Designing a minibinder against an antibiotic biosynthesis monooxygenase

This site poses a mixed chemical problem: an exposed strand edge needs backbone hydrogen bonds, the hydrophobic surface beside it needs covering, and charged residues line the rim. The target was an antibiotic biosynthesis monooxygenase from the Terrabacteria group. All structures and binding outcomes here were computed, and none was measured experimentally.

Target sequence: MILVRTWFRTKWGAASTVVELLKGISTTLEAARRARIYTDLSGELFTVTWETEWPSLAAYEAAFEEIRQGDEYRELMTEIVDLVQTGGREYLLQRWPEG

Starting binder sequence: GSSSSVSAENLSFRILFDLENPTDDSIQYFVDDDEGDRRVSRDELRDIIKEAYKDDEGVTADSVFYFFEDLRDAKLARLAR

Folding the sequences together gives this model.
Amino acid sequence: MILVRTWFRTKWGAASTVVELLKGISTTLEAARRARIYTDLSGELFTVTWETEWPSLAAYEAAFEEIRQGDEYRELMTEIVDLVQTGGREYLLQRWPEG
Amino acid sequence: GSSSSVSAENLSFRILFDLENPTDDSIQYFVDDDEGDRRVSRDELRDIIKEAYKDDEGVTADSVFYFFEDLRDAKLARLAR
């Protein structure tokens, strides 16, 4: 099991829009075990964190390659580019629970 | 071989991006393994992931890069107008 965590620092007032865009594409992630979207409760303002869980890195790569060809992904790239400033992605191994 | 062997369990990696001044260096890649935490090139990271996952034929280490590359490309296309 791996977690793909993507975070963005959004422009002032743009976090809710980024959340809605990520919700839109998250509903197309049938192969993902879970998807979660978080915004800051405390800490840096206008931070959006998007977490998706996958059985393996190979499963993620196969699913993403299919998603990348879809209209929802193209629309996400077109709309999010003016809403975010910086960000990052971590690829994490689930160590507990096993499996 | 003479190269370091990195297993999947000992590999951690992350990608950072900055869209405010998009350049070739807007995307930065980092690995944390038995050799420590360091910045690497895109090609180095791809090779490190492929070696760590060499027993998993499903891992090509291509798709881990595309999200931010596509986002950078979209920003550059927007700025070209």

The 81-residue binder, the first running best, laid its first strand along target Q85 to Y91. Its second helix covered target F64, Y73, M77 and V81, and the preceding loop hydrogen-bonded to target E61. All substitutions were made in the binder.

The first design combined E to Q at position 9 with I to L at position 49, and was predicted to bind no differently from the running best. Loop residue 9 only grazed target L93 and R95 either way, while residue 49, in the first helix, lost a faint contact with target L57. Neither substitution was kept.

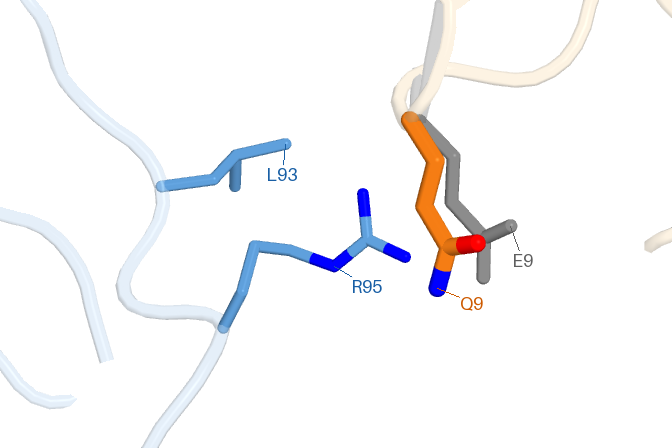
E to Q at position 9 near target L93 and R95, with the old side chain gray, the new one orange and target residues blue. Here and below, any dashes link polar atoms that lie close in one sampled model; the text counts only contacts that most of the models share.

With D to E at position 56, the modelled interaction was essentially unaffected. D56, in a loop, had hardly reached target A58. The longer glutamate rested against it and hydrogen-bonded to its backbone and to target S56. Such exposed bonds may only replace bonds to water, and D56 stayed.

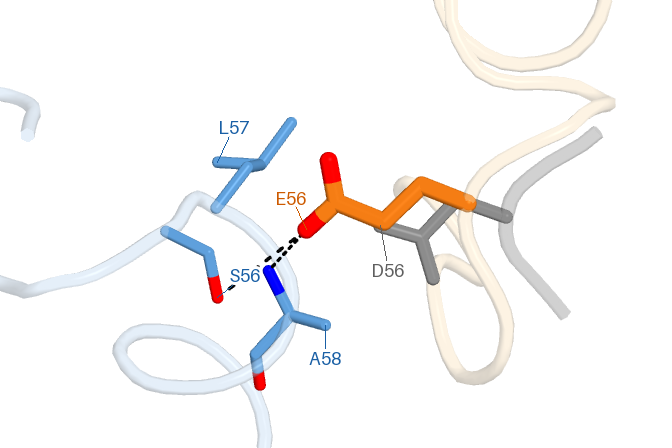
D to E at position 56, with target S56, L57 and A58.

E to Q at position 20 with D to V at position 70 was binding-neutral in the prediction. Loop residue 20 still touched target Q85 but lost its hydrogen bond. In the second helix, valine gave up the aspartate's salt bridge to target R68 and hydrogen bond to target Y73, keeping contact with target M77. These polar bonds seemed dispensable here, but the pair was not adopted.

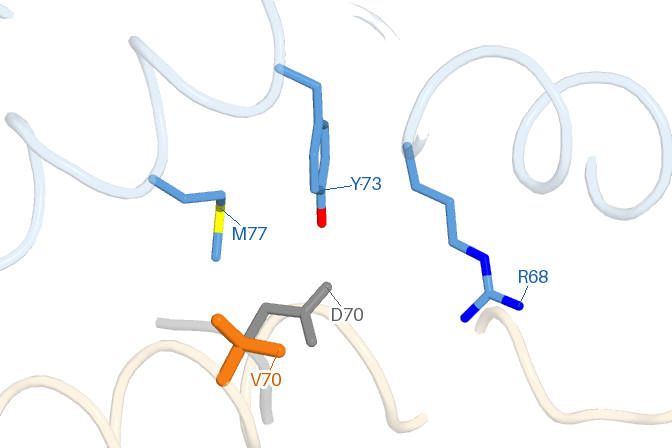
D to V at position 70, with target R68, Y73 and M77.

According to the prediction, the variant with S to R at position 63 bound about as well as the running best. At the start of the second helix, arginine still lay against target E61 and F64. It exchanged a hydrogen bond to the E61 backbone for a salt bridge with target E65, apparently an even trade, and serine remained.

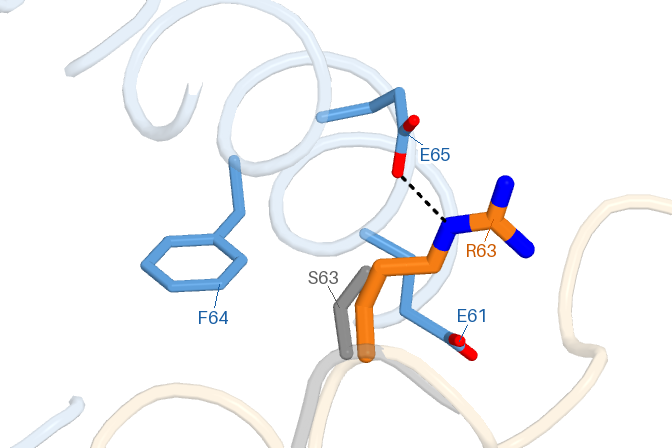
S to R at position 63, with target E61, F64 and E65.

Under F to M at position 13 and Y to D at position 66, the computed interaction was favoured. In the first strand, M13 preserved the contact with target Y91 and added a backbone hydrogen bond to it, although binder V64 lost its own. In the second helix, D66 still touched target F64 and R68 and now formed a salt bridge with R68, despite the nearby negative charge of target E65. Better strand pairing or charge matching could explain the gain. Both substitutions entered the running best.

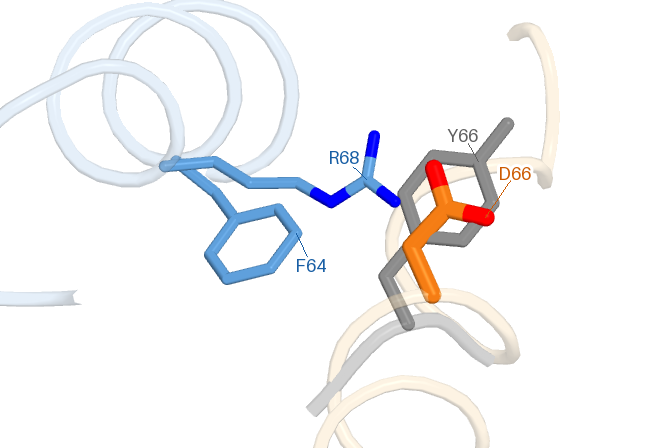
Y to D at position 66, with target F64 and R68.

I to F at position 49 was a predicted loss for binding. The ring pressed against target L57, which isoleucine had only brushed, but binder D62 and S63 lost backbone hydrogen bonds to target E61, and M13 lost its packing against target Y91. The added bulk may have displaced the neighbouring loop, and I49 was retained.

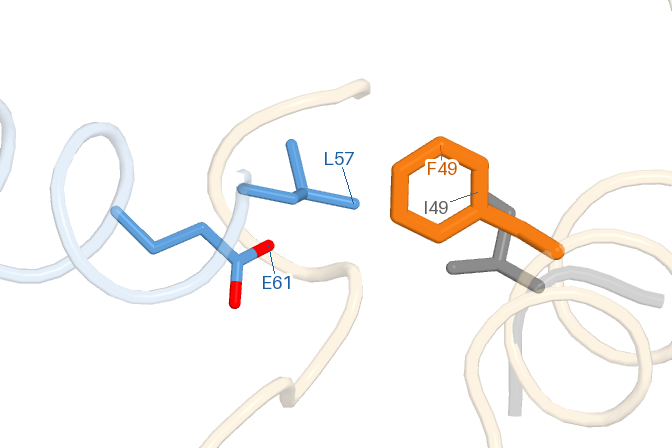
I to F at position 49, with target L57 and E61.

The variant with D to A at position 18 and D to N at position 66 was predicted to bind far worse than the running best. Strand residue D18 had lain against target T86, and D66 had paired with target R68. The substitutions removed both negative charges, but the variant could not be placed reliably on the target, so no new contacts explained the drop. Both were discarded.

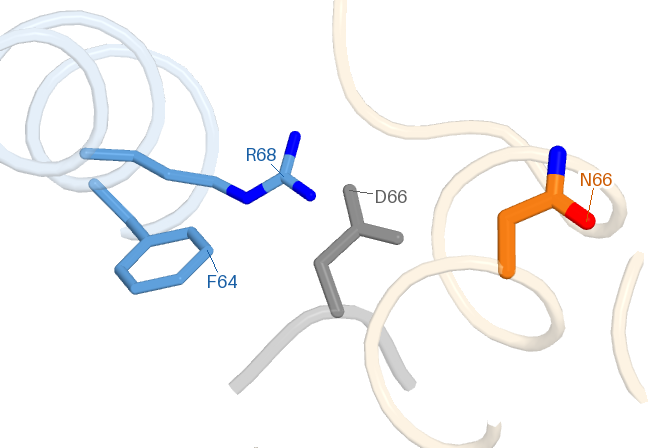
D to N at position 66, laid onto the earlier design's pose, with target F64 and R68.

With A to L at position 74 and R to Y at position 78, the modelled interaction was disfavoured. Late in the second helix, leucine extended alanine's contact with target M77 to V81. Tyrosine also settled against V81, giving up arginine's salt bridge with target D82 and hydrogen bond to the target T78 backbone. Binder K75 took over the salt bridge but lost its bond to the V81 backbone. The extra hydrophobic contact apparently did not compensate, and neither substitution was kept.

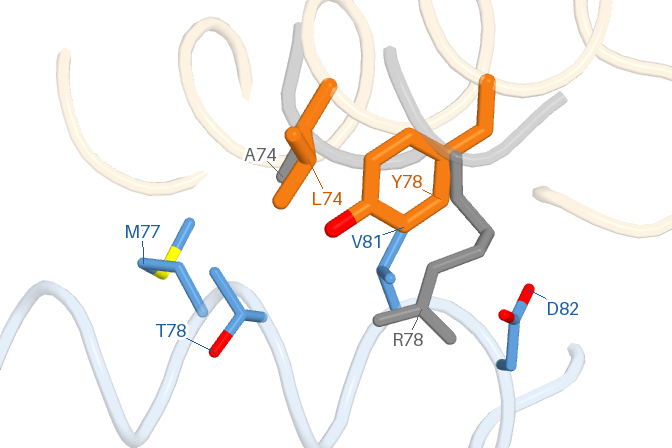
A to L at position 74 and R to Y at position 78, with target M77, T78, V81 and D82.

D to Q at position 56 with F to Y at position 67 was a computed loss for binding. Q56 hydrogen-bonded to target S56 and the backbone of L57 and A58. F67, in the second helix, had filled a pocket of target F8, F64, Y73, M77 and R89. Tyrosine no longer reached F8, and binder M13 lost its backbone bond to target Y91. A hydroxyl may suit this largely nonpolar pocket poorly, though its effect was not isolated. The pair was dropped.

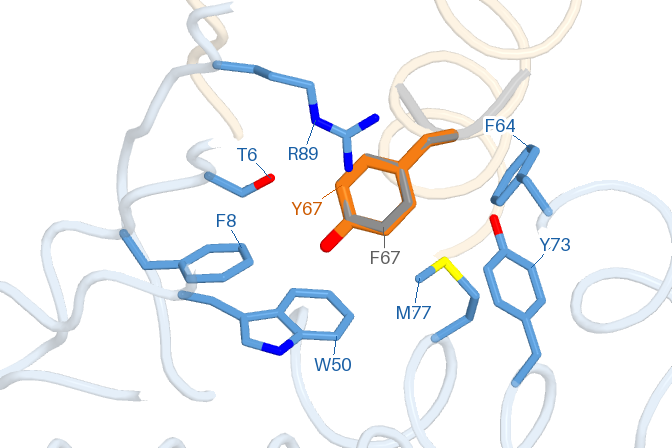
F to Y at position 67, with target T6, F8, W50, F64, Y73, M77 and R89.

According to the prediction, E to R at position 9 left binding about level with the running best. Glutamate had skimmed target L93 and R95, and arginine skimmed only L93. Even reversing the charge mattered little at this peripheral position, so E9 stayed.

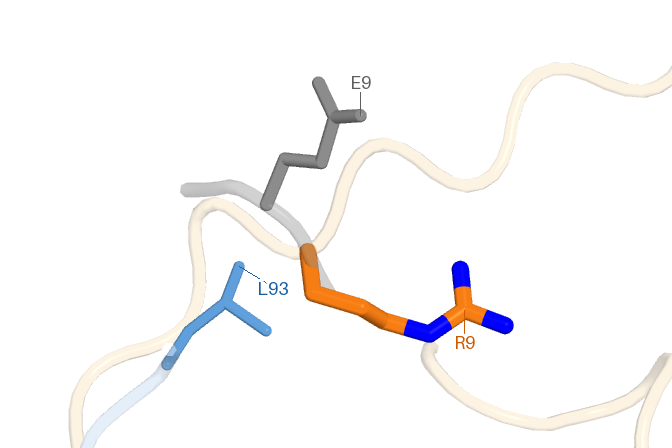
E to R at position 9, with target L93.

Under M to Y at position 13 and F to L at position 67, the predicted interaction was strongly disfavoured. Y13 touched target Y91 but lacked methionine's backbone hydrogen bond. Leucine still met target F64, Y73 and M77 but fell short of F8 and R89. An underfilled pocket and weaker strand pairing may both have contributed, and both substitutions were rejected.

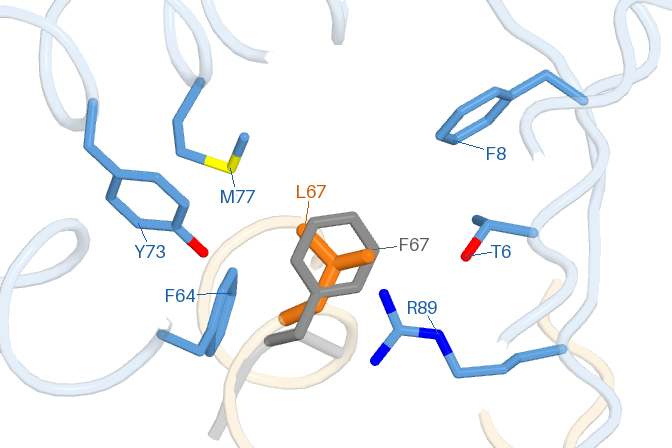
F to L at position 67, with target T6, F8, F64, Y73, M77 and R89.

F to W at position 67 was a modelled loss for binding. The larger ring reached target W50 and L76 but, like tyrosine and leucine, lost target F8. This suggested that fit within the pocket mattered more than total surface covered, and F67 remained.

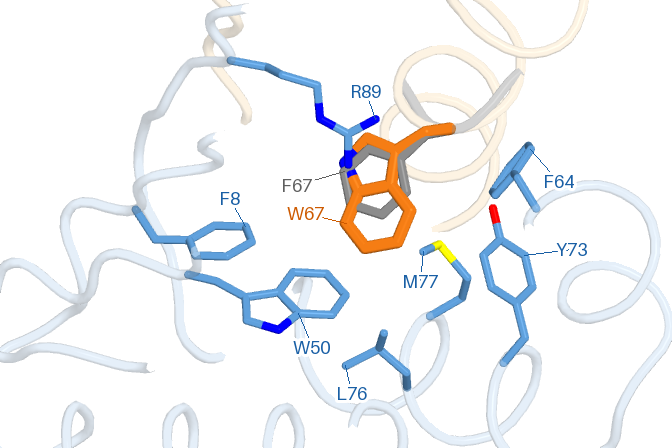
F to W at position 67, with target F8, W50, F64, Y73, L76, M77 and R89.

The variant with F to A at position 68 was predicted to bind better than the running best. This second-helix phenylalanine had leaned on target R89, whereas alanine made no lasting target contact. Elsewhere, backbone hydrogen bonds appeared between binder E20 and target Q85 and between binder V64 and target Y91, and binder S63 moved a hydrogen bond from target E61 to E65. Removing the ring may have let the binder seat more comfortably. This design became the running best.

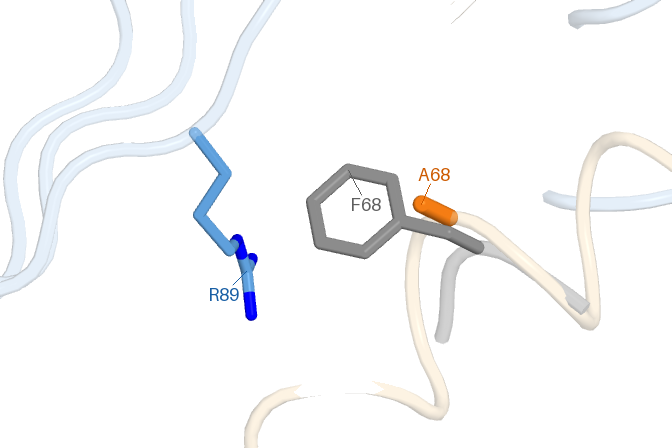
F to A at position 68, with target R89.

With A to F at position 61 and F to Y at position 67, the computed interaction was disfavoured. Loop residue 61 gained contact with target L57 but lost its backbone hydrogen bond to target E61, as did binder T60. Y67 kept target T6 and R89 and gained F64, but lost F8, W50, Y73 and M77. Either disturbance could have been responsible, and neither substitution was carried forward.

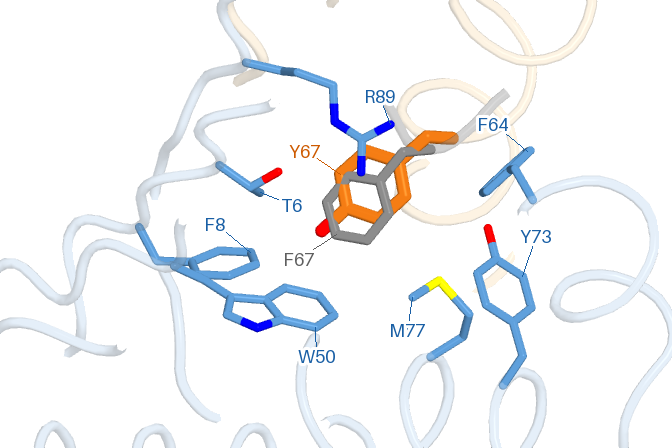
F to Y at position 67, with target T6, F8, W50, F64, Y73, M77 and R89.

D to E at position 70 was predicted to be binding-neutral. Glutamate preserved the salt bridge to target R68 and the hydrogen bond to target Y73, losing the packing against Y73. As with valine earlier, the position appeared tolerant, and D70 stayed.

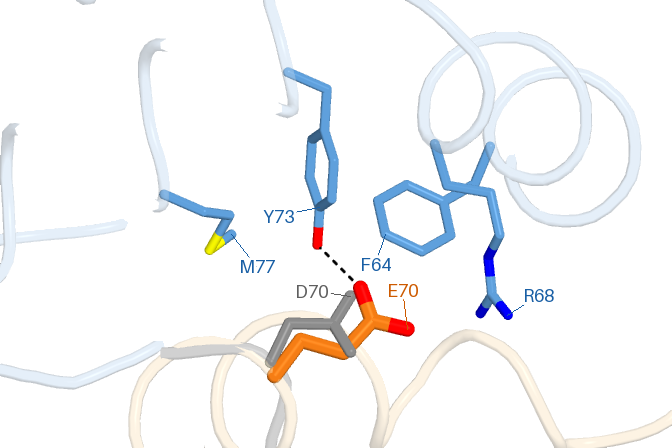
D to E at position 70, with target F64, R68, Y73 and M77.

According to the prediction, the variant with L to H at position 19 bound worse than the running best. Just past the first strand, histidine kept leucine's contact with target V81 and backbone bond to target Q85. It also touched V84 and Q85 and hydrogen-bonded to the V81 backbone. However, binder D18, F67 and A74 lost contact with target T86, W50 and M77, respectively. A polar ring may have fitted awkwardly beside these valines, and L19 was retained.

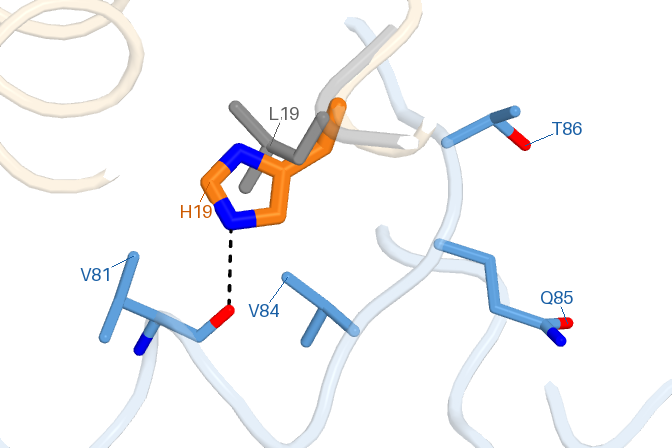
L to H at position 19, with target V81, V84, Q85 and T86.

The best design overall carried F to M at position 13, Y to D at position 66 and F to A at position 68. It had a confidently modelled interface and was predicted to bind better than the starting binder.

Final binder sequence: GSSSSVSAENLSMRILFDLENPTDDSIQYFVDDDEGDRRVSRDELRDIIKEAYKDDEGVTADSVFDFAEDLRDAKLARLAR

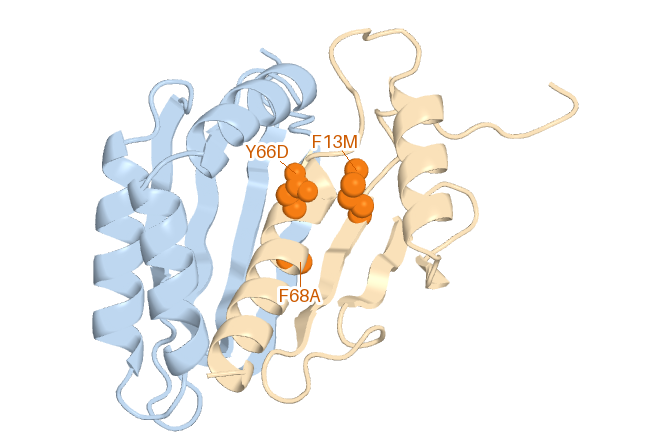
The final complex, with the target pale blue, the binder pale orange and the side chains that differ from the start as orange spheres.

The predictions favoured a binder that paired its backbone with target Q85 to Y91 through positions 13, 15, 17, 19 and 20, and with target E61 through positions 60 to 63. They favoured phenylalanine at binder position 67, reaching target F8 alongside binder F17, with leucine at 19 and a small alanine at 68. Methionine at 13 and aspartate at 66, facing target R68, were favoured as a pair, and arginine at 78 complemented target D82. Binder positions 9, 56, 63 and 70 tolerated some variation without predicted benefit.

The predictions argued against tryptophan at binder position 67, histidine at 19 and phenylalanine at 49. With less certainty, because these came in pairs, they also argued against tyrosine or leucine at 67, larger hydrophobic residues at 61 and 74, tyrosine at 13 or 78, and neutralising both D18 and D66. Across these designs, preserving the pocket fit and backbone hydrogen bonds appeared to matter more than adding contacts at the rim.